# Side-chain swaps in a nanobody against a threonyl-tRNA synthetase editing domain

A glycine on a helix leaves a gap among the neighbouring side chains, a place where a binder can lie close to the backbone. It belongs to the target, a threonyl-tRNA synthetase editing domain-containing protein from Gammaproteobacteria. The site also takes in acidic residues on that helix, a nearby strand and a proline-rich loop.

Target sequence: MKLLVFHAKSFRFEPEKRSSELGPEAPPPGSSEITDALVAFVHCEPRDANRRDAVIKQAVKYFEWLSRKRELSKFLLHSFAHLDEERAPPEVALDLLGTLAEQLRGKGFEVLETPFGWSLSWTLATPGHPHAKTFKVL

Starting nanobody (VHH): QVQLVESGGGLVQAGGSLRLSCAASGITFSLYYMAWYRQDPGKQRALVARIYWGGLANYDDSVKGRFTISRDNAKNTVHLQMNSLKPEDTAVYYCNALYPYTGPSYWGQGTQVTVSS

The predicted pose of the binder on its target:
């Protein structure tokens, strides 16, 4: 699992095109925005299918550590299968993202998810400091 | 108003079966993650099964192979087929609906399942 995580001053998205049958048949209405949050672009890898519980546990620990270091308690999780040539099957990615979000919510974090199976327009505003982005391979 | 109404709970002998149903109203059902949770007295609610709008399902290890979650997006219903029931499955079962894009979550009132040995 590859994680590209931003400190977002704001992240706004809108569904534009259905890209998978795992997505809802109709788009979520309107646009959504989160502010002062950790926005994670999550690339699920083929090997994650064989270590599901372990990779989710590692991801939760990493996000908890980021939350403390950045003093941010809000997350947005975005499935982003473009950080490598190989990617998990869509069913695996949906399960990993959904379970990660649920476990973070269970720890008291505010967690938003982008609509899986929909291509989005989006905008991201980050502060101009070196800690505004991190990359982690789990 | 958002309402989730569970039904199908009751008393059953070990090895028996029950089918829980949850009727949802006041939401665009196909946009929600649907789940069943269960709660033992004095404990937190624990995930039993989750189903996404495309029909992909995930299960707690303790129920895998015995329970099946399903959803009917046309009828705004979610079901939990519970087979090979054990006394450890005794709990209040809750229907849950999560809107993942903004995060609101809704809960039913719960339905009691009691499995006698």

All structures and binding effects described here are computed predictions, and none is a laboratory measurement. Numbering is sequential along each chain and follows no antibody scheme. Each step alters the working design, meaning the best nanobody so far, and is compared with it.

Step 1. Y52->E replaces a CDR2 tyrosine that rests against L94 and G98 of the target helix. Computed binding goes down sharply. The variant has no reliable placement on the target, so its contacts cannot be read. A likely reason is that glutamate leaves the nonpolar patch uncovered and brings negative charge to an already acidic helix.

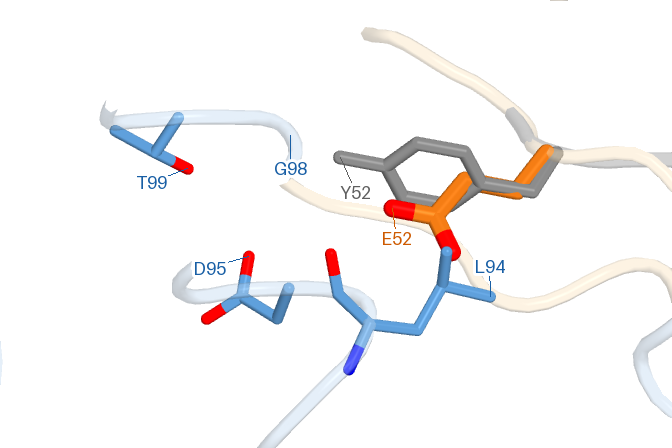
Y52->E laid onto the earlier design's pose, with the old side chain gray, the new one orange and target L94, D95, G98 and T99 blue. The close-ups each come from a single predicted structure, whose polar contacts are dashed; the description keeps to bonds found in a majority of the models.

Step 2. L56->R changes a CDR2 leucine lying against target E91 and L94. The swap is expected to reduce affinity and is dropped. Arginine keeps L94 but forms no salt bridge with E91. Binder Y33 gains a hydrogen bond to target E113, while binder L31, Y52 and N58 lose contacts with target P28, L94 and D95, respectively. The longer, charged side chain may shift how the nanobody sits.

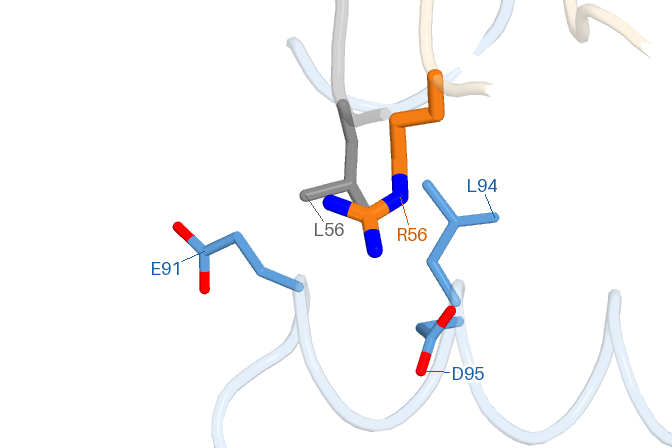
L56->R with target E91, L94 and D95.

Step 3. G54->K adds a side chain where CDR2 only grazes target E21 and L22. Computed binding stays about level, so the working design is unchanged. Lysine forms a salt bridge with target E25, binder Y33 gains a hydrogen bond to target E113, and binder N58 moves its hydrogen bond from target D95 to T99. A salt bridge open to water often yields little, which may apply here.

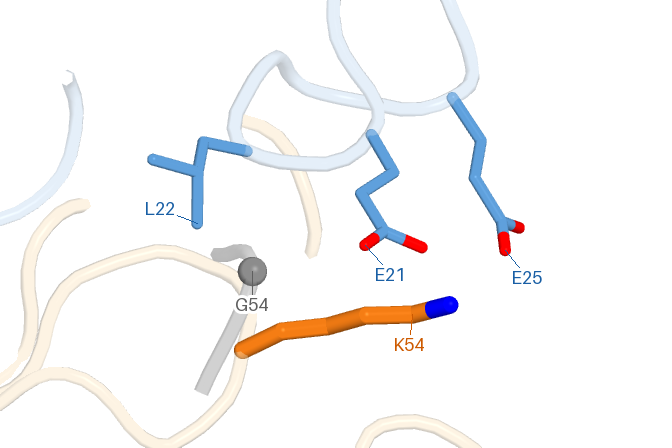
G54->K beside target E21, L22 and E25.

Step 4. Y33->W + T102->S alters two lightly engaged residues: Y33 in CDR1 brushes target L94 and E113, and T102 in CDR3 brushes target S32 and L112. The pair is predicted to diminish binding greatly and is discarded. No dependable pose emerges. The bulkier tryptophan may not fit between helix and strand, but the two effects cannot be separated.

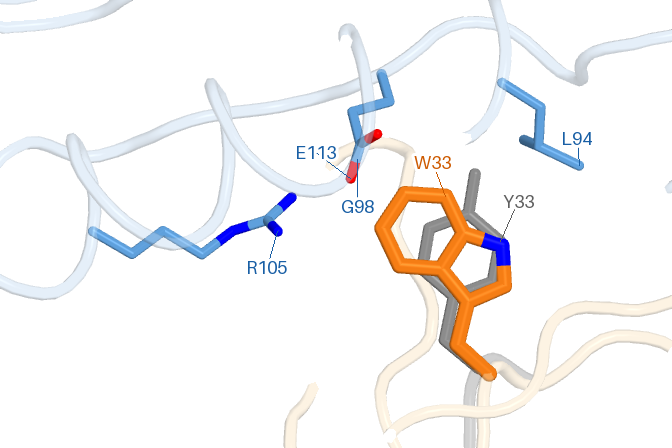
Y33->W laid onto the earlier design's pose, with target L94, G98, R105 and E113.

Step 5. R50->Y + Y52->I acts on CDR2, where R50 lightly meets target G98, T99 and E102, and Y52 covers target L94 and G98. Computed binding goes far down, and neither swap is kept. The pose is too uncertain to assign contacts. Branched isoleucine may be a poor substitute for a flat ring, and losing arginine removes a positive charge beside the acidic helix; either could be responsible.

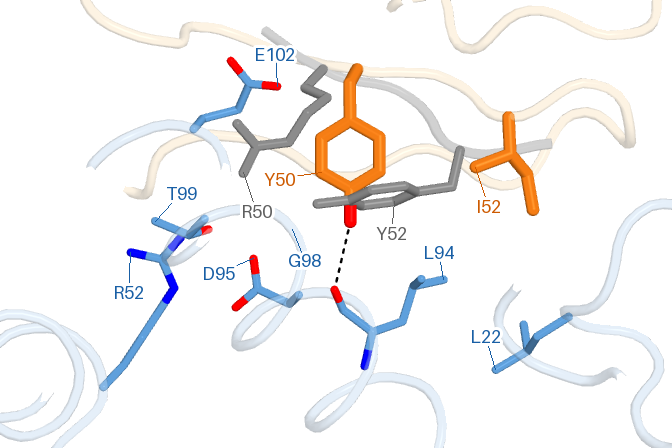
R50->Y + Y52->I with target L22, R52, L94, D95, G98, T99 and E102.

Step 6. Y52->F removes only the hydroxyl from the ring over target L94 and G98. This is expected to reduce affinity severely, so tyrosine stays. Phenylalanine holds L94 but loses G98, while binder W53 picks up target F116. The hydroxyl may help seat the ring, although these small contact changes do not explain so large an effect.

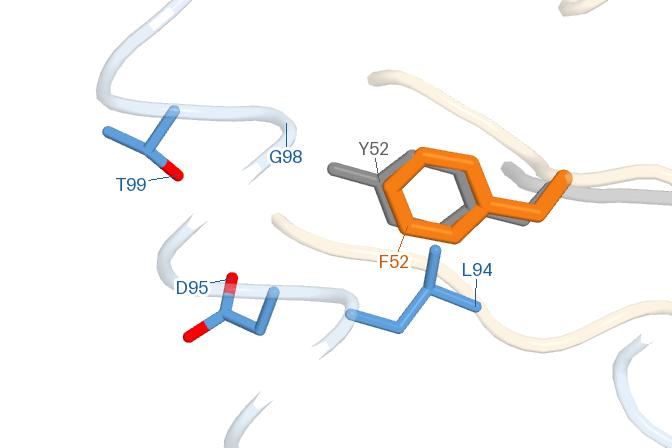
Y52->F with target L94, D95, G98 and T99.

Step 7. L31->N exchanges a CDR1 leucine that leans on P24 and P28 of the target loop. Computed binding goes down, and the swap is set aside. Asparagine merely skims target P24, A26 and P27. Proline rings offer a nonpolar surface, which a small polar amide probably covers poorly.

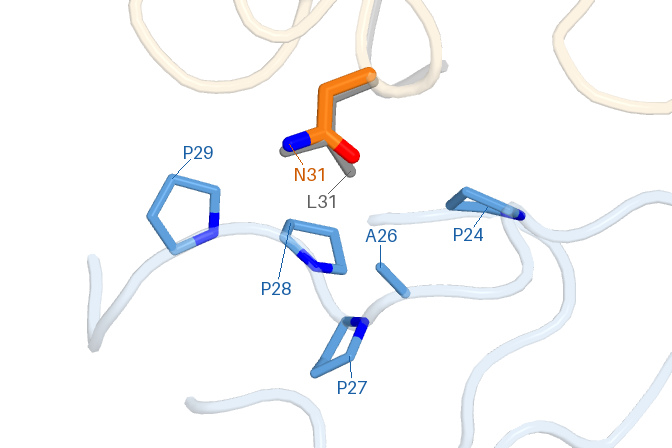
L31->N with target P24, A26, P27, P28 and P29.

Step 8. G54->A puts a methyl group on the CDR2 glycine that grazes target E21 and L22. The swap is predicted to boost binding and enters the working design. Alanine itself hardly reaches E21, but binder W53 now meets target L94, and binder Y33 lies against target E113 and hydrogen bonds to it. That Y33 contact also appears in steps 2 and 3 without a net benefit. Alanine may instead steady the loop without adding lysine's long, flexible chain.

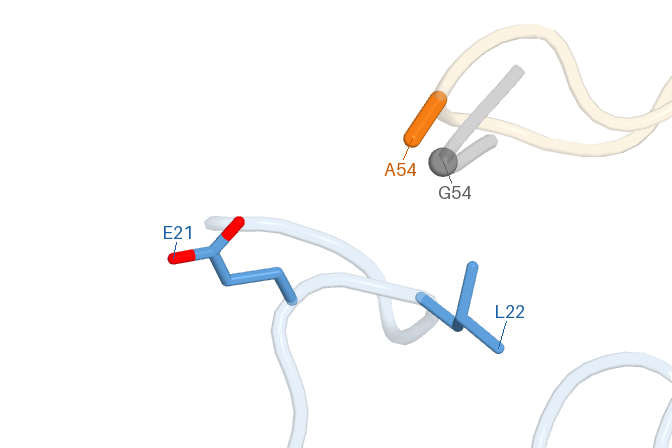
G54->A beside target E21 and L22.

Step 9. Y52->Q replaces the CDR2 ring, which now rests mainly on target L94. Computed binding goes down steeply, and the working design keeps tyrosine. Glutamine makes only faint contact with target L94 and G98. Binder W53 loses target L94 and F116, and binder L31 loses target P28, though binder L56 gains target D95. Taken with the earlier swaps here, this suggests that position 52 needs ring and hydroxyl together.

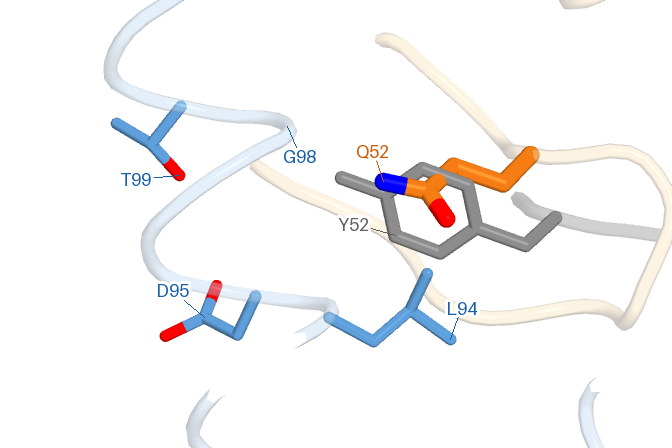
Y52->Q with target L94, D95, G98 and T99.

Step 10. W53->Y changes the CDR2 aromatic that spans target G23, P24, L94 and F116. It is expected to enhance affinity and is carried forward. Tyrosine keeps only G23 and P24, while binder Y52 gains contact with target D95. The smaller ring may cover the loop adequately while letting its neighbour settle onto the helix.

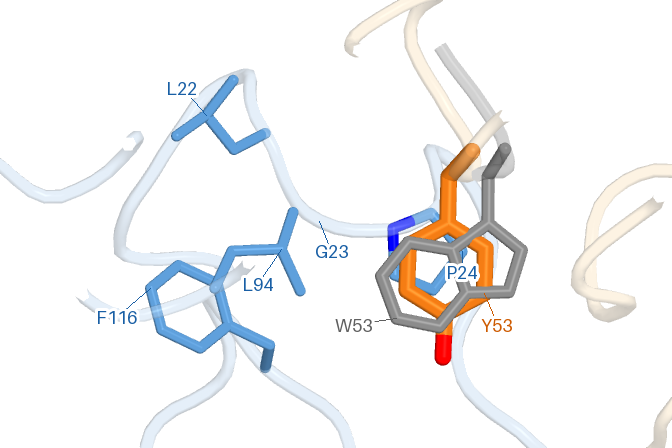
W53->Y with target L22, G23, P24, L94 and F116.

Step 11. P104->V alters a CDR3 residue with no lasting contact to the target. Computed binding goes up, and valine joins the working design. It makes no steady contact either, and binder A54 loses a contact with target L22, so the interface does not explain the gain. Valine may better suit the backbone where CDR3 returns to the framework strand.

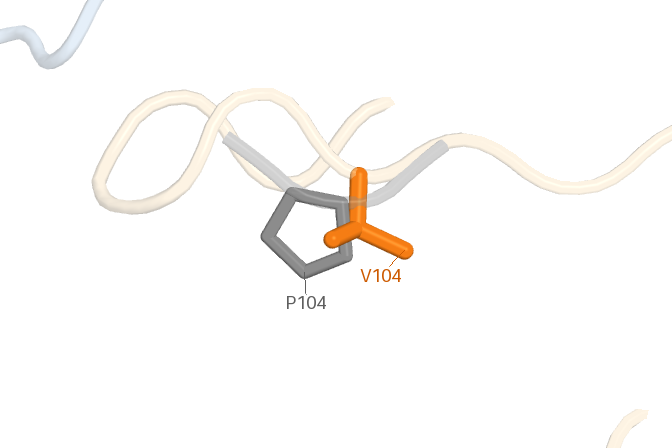
P104->V, with no target residue close enough to be drawn.

Step 12. Y53->R puts a positive charge in place of the CDR2 ring lying on target G23 and P24. The change is predicted to diminish binding heavily and is not kept. Arginine retains P24 and hydrogen bonds to the backbone of target L22 and G23, but it comes close to target R18. Binder Y99 gains a hydrogen bond to the target P29 backbone, and binder L31 loses target P28. Charge repulsion and loss of the ring probably outweigh the new bonds.

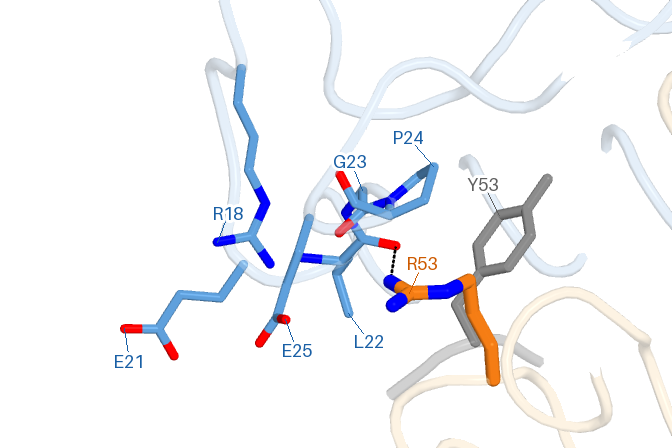
Y53->R with target R18, E21, L22, G23, P24 and E25.

Step 13. Y33->K + Y101->T replaces two tyrosines: Y33 in CDR1 touches and hydrogen bonds to target E113, and Y101 in CDR3 lies against target P28, T114 and P115. Together they are expected to reduce affinity, so both are dropped. Lysine gives up E113 and sits near target R105, while threonine contacts target F13. Binder R50 gains a salt bridge with target D95, which binder Y52 no longer touches. Repulsion from R105 is a plausible cause, though neither swap is tested alone.

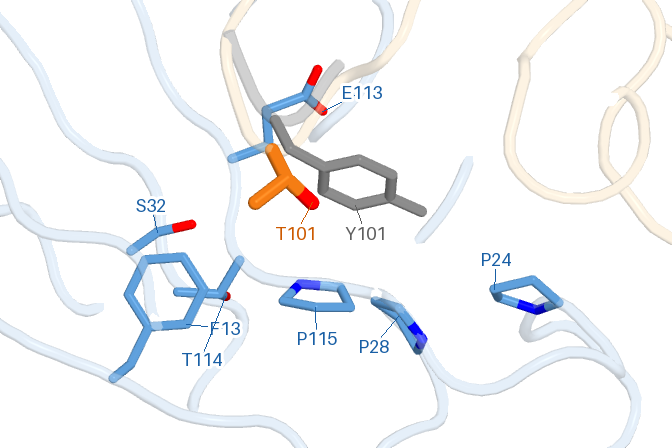
Y101->T with target F13, P24, P28, S32, E113, T114 and P115.

Step 14. L31->Y + N58->T changes the CDR1 leucine on target P24 and P28 and a CDR2 asparagine that now just brushes target R52 and D95. The pair is predicted to boost binding, and both are adopted. Tyrosine spreads across target P24, P27, P28 and P29 and hydrogen bonds to the P27 backbone, while threonine rests against target D95. Binder A54 regains target L22, but binder Y33 loses target E113 and binder R50 loses a salt bridge with target E102. Aromatic rings pair well with prolines, which may explain the gain, but the credit belongs to the pair.

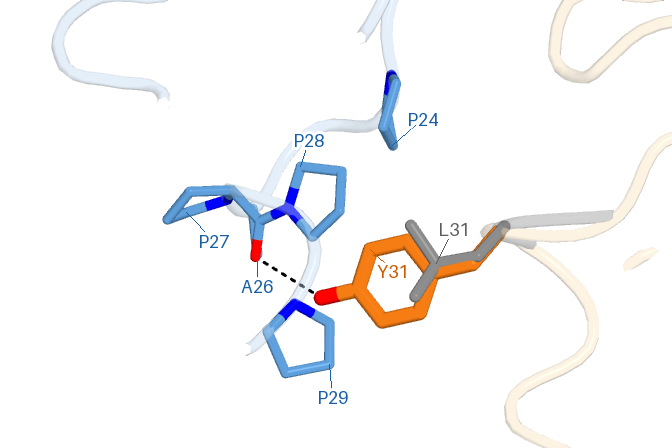
L31->Y with target P24, A26, P27, P28 and P29.

Step 15. Y101->S shortens the CDR3 side chain that meets target P28, T114 and P115. Computed binding is essentially unchanged, and tyrosine stays. Serine contacts target F13 and makes backbone hydrogen bonds with target S32 and E113, while binder P100 loses its backbone hydrogen bond to target R105. The new contacts seem to offset the old. This tolerance hints that Y33->K is the costlier swap in step 13.

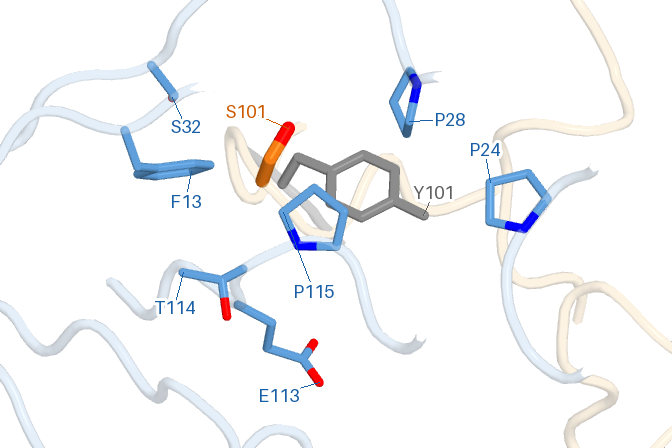
Y101->S with target F13, P24, P28, S32, E113, T114 and P115.

The best design overall comes from step 14 and carries L31->Y + W53->Y + G54->A + N58->T + P104->V. Together these swaps are expected to enhance affinity greatly over the starting nanobody, and the predicted interface is confident.

Final sequence: QVQLVESGGGLVQAGGSLRLSCAASGITFSYYYMAWYRQDPGKQRALVARIYYAGLATYDDSVKGRFTISRDNAKNTVHLQMNSLKPEDTAVYYCNALYPYTGVSYWGQGTQVTVSS

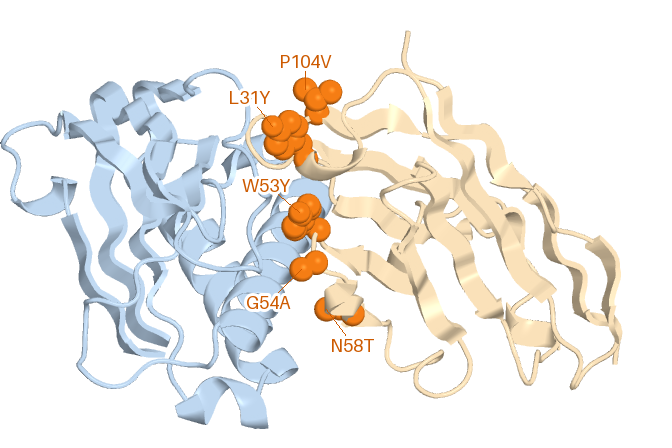
The whole final complex, with the target pale blue, the binder pale orange and the side chains that differ from the start as orange spheres.

## What this target wants from a binder

At the target helix, the predictions favor tyrosine at binder position 52, over target L94 and G98; even phenylalanine is a poor substitute. Nearby, binder position 56 does better with leucine than arginine. Binder R50 hydrogen bonds to the target G98 backbone and, with binder L47, lies against target E102.

At the proline-rich loop, they favor tyrosine at binder position 53, alanine at 54, and tyrosine at 31, the last tested only together with threonine at 58. In CDR3, binder L98 meets target R105 and binder P100 pairs its backbone with target E113. Binder position 101 accepts tyrosine or serine, and valine is preferred to proline at 104, away from the interface.

The predictions argue against replacing binder Y52, putting a small polar residue at 31, or placing positive charge near target R18. Charge or extra bulk at binder position 33 is also suspect, though seen only in paired swaps. A new salt bridge or hydrogen bond is not enough by itself to raise computed binding on this surface.